Biochemist: The target is an SHS2 domain-containing protein from Streptomyces.

Target sequence: MTYAVADLGGGTTEVSVVADGVVQMTGYAGGGEASVGEFTPAQARELATALVRAADEAENLAPSEPVSVKAQDLRRGDVRDGDRSMTVDRVKVDEAISTAHVTWKSDAGRTWTQSYAMDTDIRLRRRGPQAAG

Starting antibody Fv: VH: QVQLVQSGAEVKKPGSSVKVSCKSSGGNFKNSLFSWVRQAPGQGLDWMGGINVIYGKTAYAQKFQGRVTISADIFSNTAYMELNSLTSEDTAVYFCAREDLGSIDSFTLVWGQGTTVTVSS VL: QSALTQPPAVSGTPGQRVTISCSGSDSNDGILAVNWYQQFPGTAPKLLIYSNSRRPSVVPDRFSGSKSGTSASLAISGLQSEDEAEYYCAAIDVSLSEEVFGGGTQLTVL

All structures and binding effects here are predicted by computation, not measured.

With each chain numbered sequentially, what does heavy S103L in CDR-H3 do?

Structural biologist: Computed binding goes down. The serine's backbone hydrogen-bonds to target Q114, and with leucine the complex has no reliable placement, so the contacts cannot explain the drop. The starting design remains the running best.

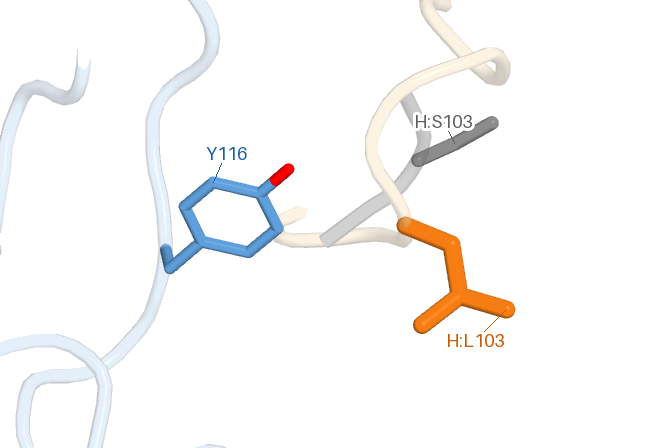
Heavy S103L near target Y116, with the old side chain gray, the new one orange and the target blue. The close-ups each come from a single predicted structure, whose polar contacts are dashed; the text follows the consensus of the predictions, so the two can differ.

Biochemist: What about light D29V in CDR-L1?

Structural biologist: Computed binding stays about level, and the mutation is not kept. Aspartate forms salt bridges with target R90 and K92, plus a backbone hydrogen bond to R90, while valine makes no lasting contact. Light I92 and V94 also lose their packing against target H101 and D94, respectively. These interactions apparently contribute little overall here.

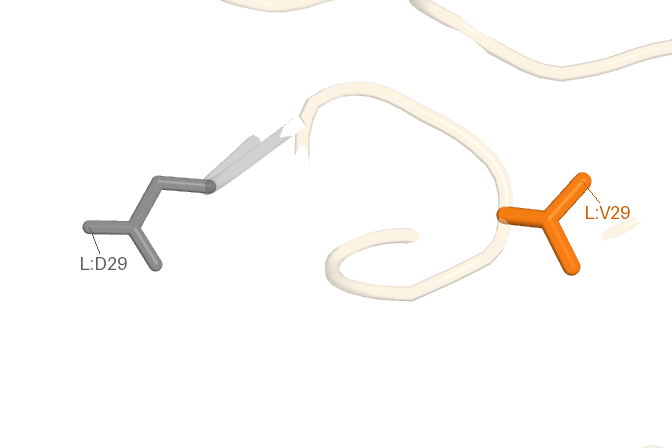
Light D29V, with the old binder superimposed on the new pose.

Biochemist: And heavy F107W with light S51A?

Structural biologist: The pair is predicted to diminish binding greatly. Heavy F107 only grazes target Q114, but light S51, in CDR-L2, rests against target W112 and hydrogen-bonds to the T113 backbone. The variant's pose is uncertain. Either the missing hydroxyl or the larger ring could be responsible.

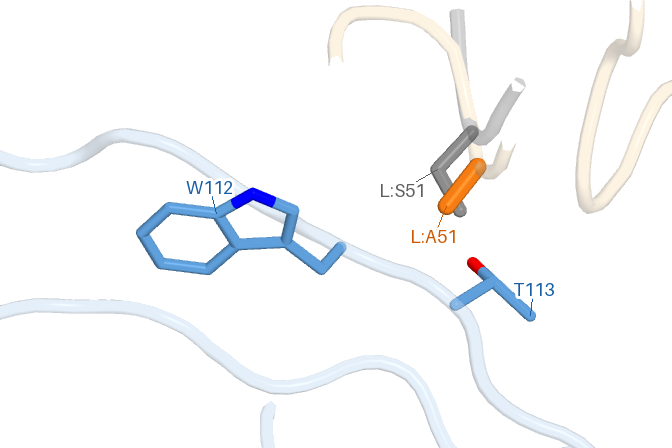
Light S51A beside target W112 and T113.

Biochemist: How do heavy G102L and light D29M fare?

Structural biologist: Computed binding goes down sharply, with no dependable pose. Heavy G102 pairs backbone to backbone with S115 in a target strand, an approach that may leave little room for a side chain. Light position 29 already tolerates valine, so I suspect the glycine replacement, though it is not isolated.

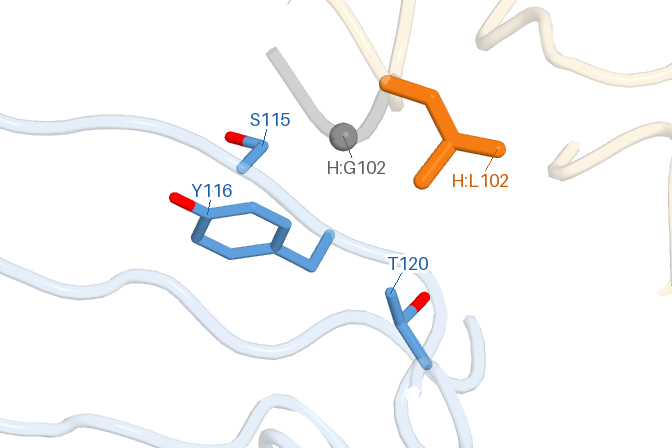
Heavy G102L with target S115, Y116 and T120.

Biochemist: What happens with light A33D in CDR-L1?

Structural biologist: It is expected to enhance affinity, and becomes the running best. Alanine simply lies against target T113, whereas aspartate hydrogen-bonds to it and forms a salt bridge with target R90. A short, acidic side chain seems to suit this polar, positively charged spot, even though light I92 loses its contact with target H101.

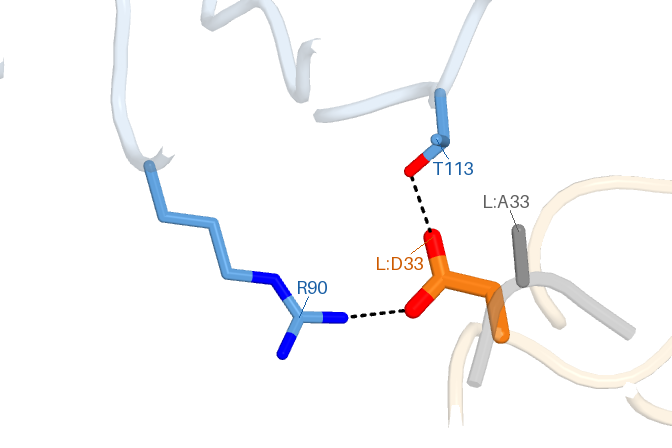
Light A33D with target R90 and T113.

Biochemist: Suppose heavy E99R and light D29I are added to that?

Structural biologist: They are predicted to diminish binding. The hydrogen bond from heavy E99 to target S115 gives way to a glancing contact, and light position 29 loses the backbone bond it now makes to target K92. Light D33 loses its salt bridge and light S51 its bond to target T113. New CDR-L1 contacts with target R90, W112 and T113 apparently fail to compensate.

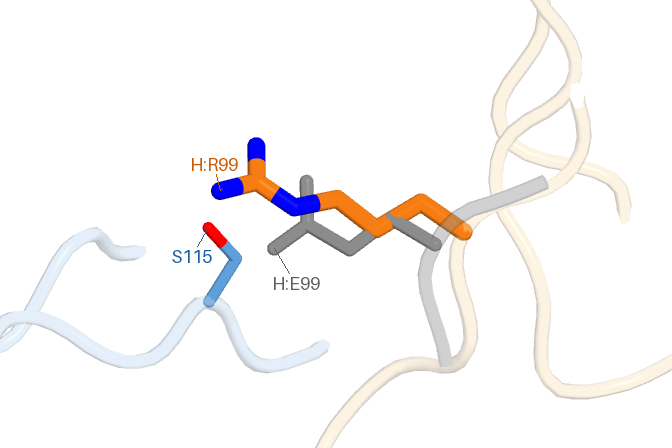
Heavy E99R beside target S115.

Biochemist: What of heavy L101M together with heavy S103L?

Structural biologist: Computed binding goes up, and both carry forward. Methionine keeps the packing against target S115 and Y116 and extends it to A117, plausibly because it is longer and more flexible. Heavy position 103, by now only brushing target Q114, gains a backbone hydrogen bond to target Y116. Heavy Y55 loses its packing against target D119. Since S103L alone is unfavorable in the starting design, either its effect depends on context or methionine outweighs it.

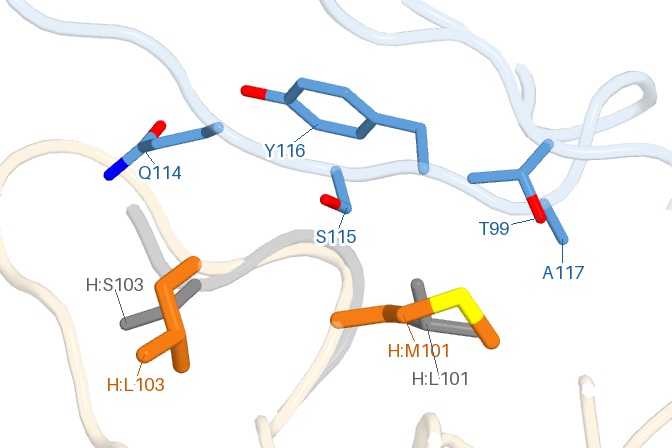
Heavy L101M and S103L with target T99 and Q114 through A117.

Biochemist: And heavy L103V and S106P with light D29P and L32V?

Structural biologist: That variant is expected to reduce affinity greatly, and cannot be placed reliably. In the running best, the backbones of heavy L103, heavy S106 and light D29 bond to target Y116, Q114 and K92, respectively, while light L32 nestles against target K92 and H101. Proline and branched valine restrict the backbone, so they may distort these loops.

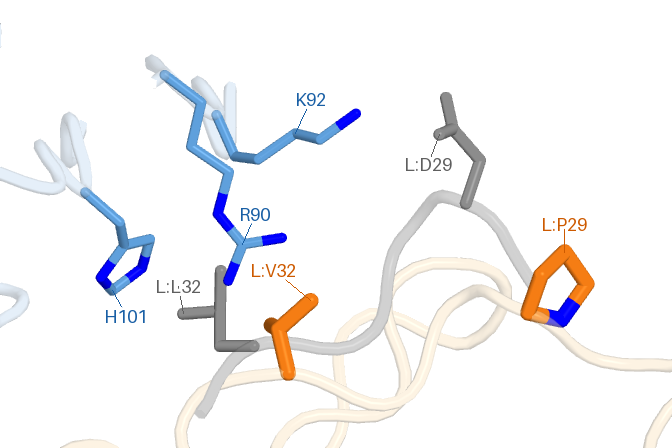
Light L32V and D29P near target R90, K92 and H101, with the variant superimposed on the earlier pose.

Biochemist: What if light D29P and L32V come with heavy M101L?

Structural biologist: Computed binding again goes down steeply. Leucine gives up target A117, and the shorter valine keeps target H101 but loses K92. Proline preserves the backbone bond to K92, and light I31 adds another, while heavy Y55 regains its packing against target D119. The lost side-chain packing may matter more, but no single mutation can be blamed.

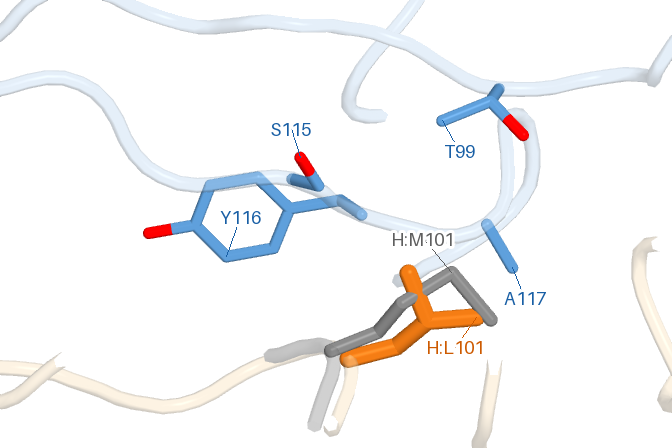
Heavy M101L with target T99, S115, Y116 and A117.

Biochemist: How about heavy I104F and S106M with light G30D?

Structural biologist: This set is predicted to boost binding and becomes the running best. Isoleucine packs only against target M86 at this stage, whereas phenylalanine reaches target R80, M86, W104, Y116 and I122, a largely hydrophobic pocket that seems suited to a broad ring. Its backbone keeps a bond to target W112 and adds one to Q114. Heavy M106 retains serine's backbone bond to Q114. Light D30 forms a salt bridge with target K92, where glycine has no stable contact, although light V94 slips off that lysine. Both the ring and the charge could contribute.

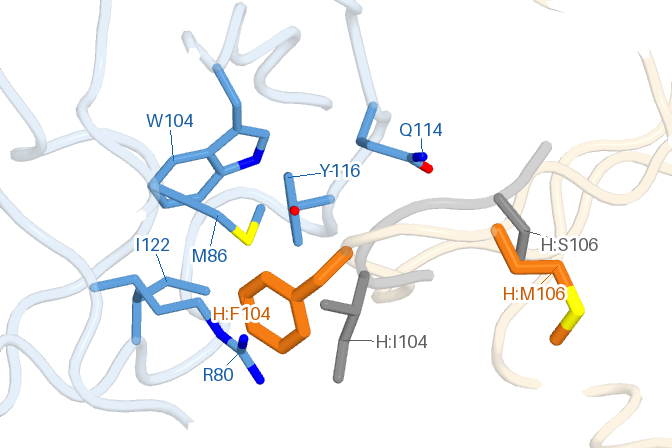
Heavy I104F and S106M with target R80, M86, W104, Q114, Y116 and I122.

Biochemist: What follows from heavy I54F and T58S with light R54F and L96K?

Structural biologist: They are expected to enhance affinity, and all are kept. Light R54 leans on target W112, while phenylalanine covers R110 and T111 too, and removes a positive charge near R110. Neighboring light S53 gains a backbone bond to that arginine. In CDR-H2, heavy F54 settles against target A117, which isoleucine only skims. Heavy position 58 stays marginal and light position 96 makes no persistent contact, so the rings are the likelier contributors. Elsewhere, heavy D105 and light V94 gain packing against target M86 and K92, respectively, while heavy N52 loses a bond to target S98.

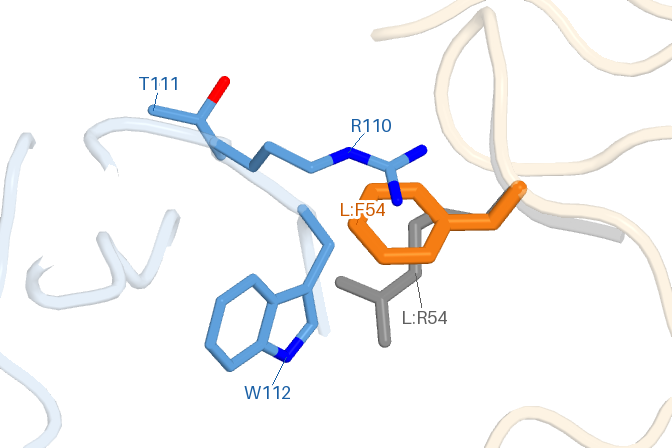
Light R54F with target R110, T111 and W112.

Biochemist: And heavy Y55F with heavy D105N?

Structural biologist: Computed binding goes down a long way, leaving the pose uncertain. Heavy Y55 hydrogen-bonds to both the backbone and side chain of target D119, and heavy D105 forms a salt bridge with target R84. The mutations nearly preserve shape while removing a hydroxyl and a charge, which suggests that at least one of those polar features matters.

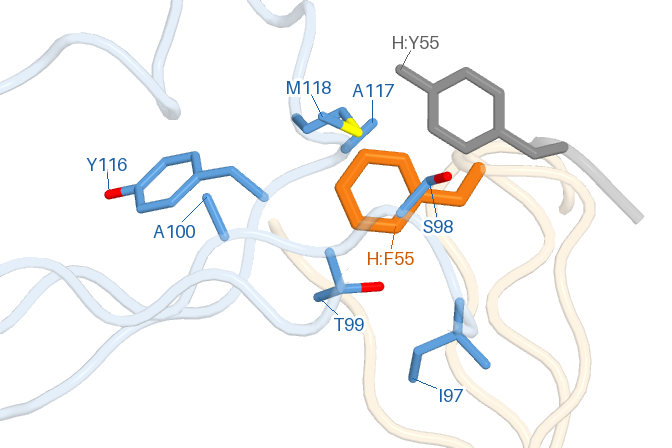
Heavy Y55F near target I97 through A100 and Y116 through M118, with the variant superimposed on the earlier pose.

Biochemist: What does light V94G do in CDR-L3?

Structural biologist: It is expected to reduce affinity. Valine sits against target K92 and D94, whereas glycine hardly reaches K92. Even charged residues offer carbon surfaces for packing, and losing that fit, or loosening the loop, probably accounts for the cost.

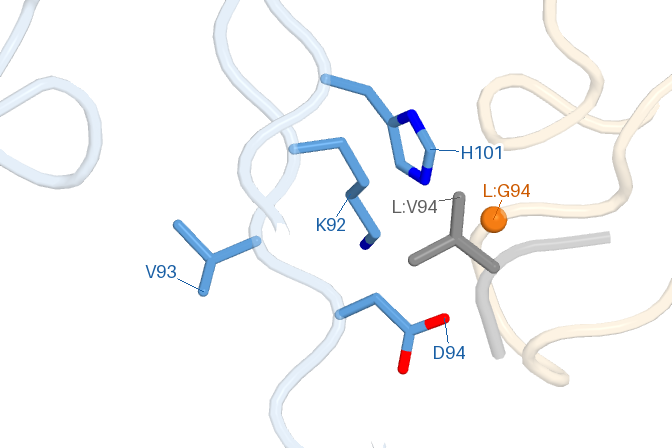
Light V94G with target K92, V93, D94 and H101.

Biochemist: How does heavy D105F fare with light V94R and S97Y?

Structural biologist: The combination is predicted to diminish binding severely, and no trustworthy pose emerges. Phenylalanine cannot keep the salt bridge to target R84, arginine would bring positive charge beside target K92, and tyrosine may be too large to reproduce serine's hydrogen bond to target D94. Any of these could hurt.

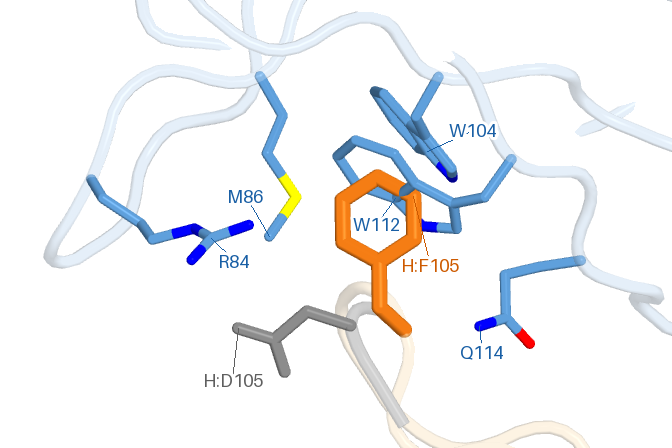
Heavy D105F near target R84, M86, W104, W112 and Q114, with the variant superimposed on the earlier pose.

Biochemist: What about heavy N52G, S58Y and F104Y with light S53D?

Structural biologist: Computed binding goes down heavily. Glycine loses asparagine's hydrogen bonds to target T99 and the I97 backbone, and nearby heavy L33 and Y55 lose contacts too. Heavy Y104 keeps a backbone bond to target Q114 but none of the pocket packing, while heavy position 58 remains peripheral. Light D53 gains a salt bridge with target R110, apparently too little to offset the losses.

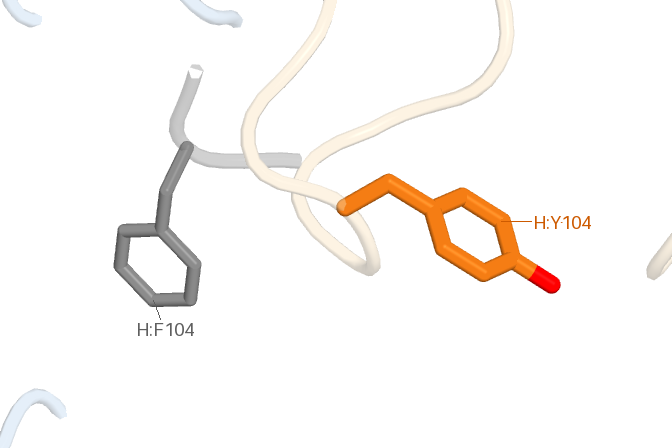
Heavy F104Y, with the old binder superimposed on the new pose.

Biochemist: And heavy F107D alone?

Structural biologist: It is expected to reduce affinity greatly, with no well-defined pose. Phenylalanine only brushes target T113 and Q114, so direct contacts do not explain this. The ring may support CDR-H3 or the pairing of the chains, which would also fit the poor result for the variant containing heavy F107W.

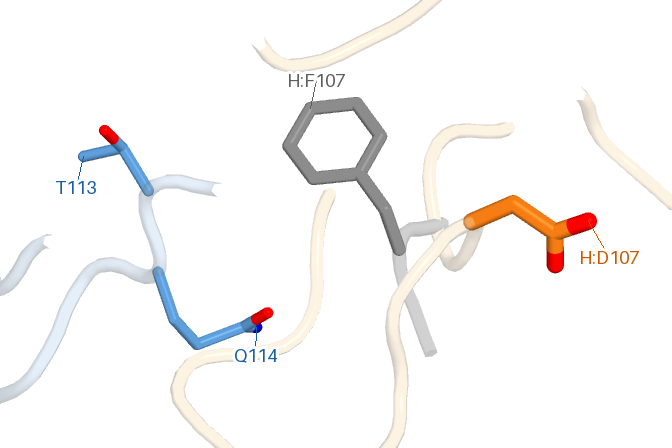
Heavy F107D near target T113 and Q114.

Biochemist: What do heavy Y55W and F104Y do with light F54W?

Structural biologist: They are predicted to diminish binding. Heavy W55 trades the hydrogen bonds to target D119 for one to the S98 backbone. Heavy Y104 keeps target R80 and M86 but leaves W104, Y116 and I122 for R84 and a bond to the D83 backbone, perhaps because its hydroxyl suits the hydrophobic pocket poorly. Light W54 still covers target R110 and W112 and bonds to the T111 backbone, so the heavy mutations look the likelier causes.

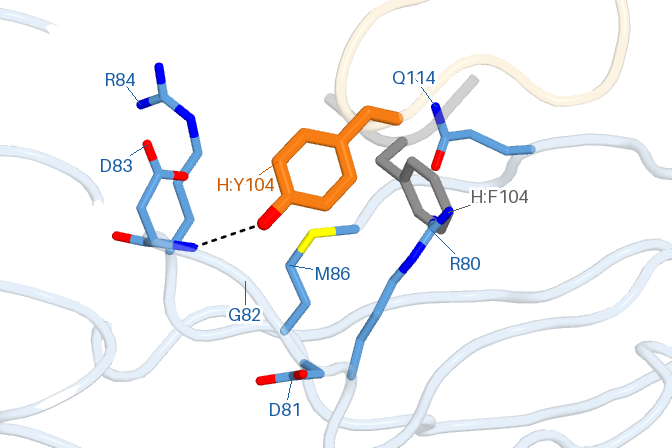
Heavy F104Y with target R80 through R84, M86 and Q114.

Biochemist: Which design is best overall?

Structural biologist: The one carrying heavy I54F, T58S, L101M, S103L, I104F and S106M, with light G30D, A33D, R54F and L96K. Its computed binding is far above the starting design's, and its interface is confidently predicted.

Final sequence: VH: QVQLVQSGAEVKKPGSSVKVSCKSSGGNFKNSLFSWVRQAPGQGLDWMGGINVFYGKSAYAQKFQGRVTISADIFSNTAYMELNSLTSEDTAVYFCAREDMGLFDMFTLVWGQGTTVTVSS VL: QSALTQPPAVSGTPGQRVTISCSGSDSNDDILDVNWYQQFPGTAPKLLIYSNSFRPSVVPDRFSGSKSGTSASLAISGLQSEDEAEYYCAAIDVSKSEEVFGGGTQLTVL

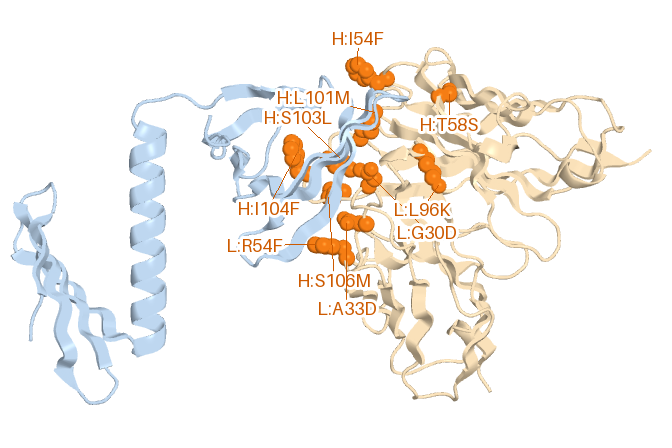
The whole final complex, with the target pale blue, the binder pale orange and mutated side chains as orange spheres.

Biochemist: So what does this target want from a binder?

Structural biologist: The predictions favor a CDR-H3 whose backbone bonds along the target strand from W112 to Y116, with glycine at heavy 102, methionine at heavy 101 and phenylalanine at heavy 104 filling the hydrophobic pocket. They favor acidic residues at light 30 and 33, near target K92, R90 and T113, and at heavy 105, opposite target R84. Phenylalanines at heavy and light 54 and valine at light 94 supply packing, while heavy N52, heavy Y55 and light S51 supply hydrogen bonds. Most of these preferences are inferred from grouped mutations, with light D33, light V94 and heavy F107 the best supported individually.

The predictions argue against stripping the side chain from light 94 or replacing heavy F107, however little it touches the target. More tentatively, they disfavor prolines in the contacting loops, a hydroxyl on the heavy 104 ring, and removing the polar partners of target D119 and R84.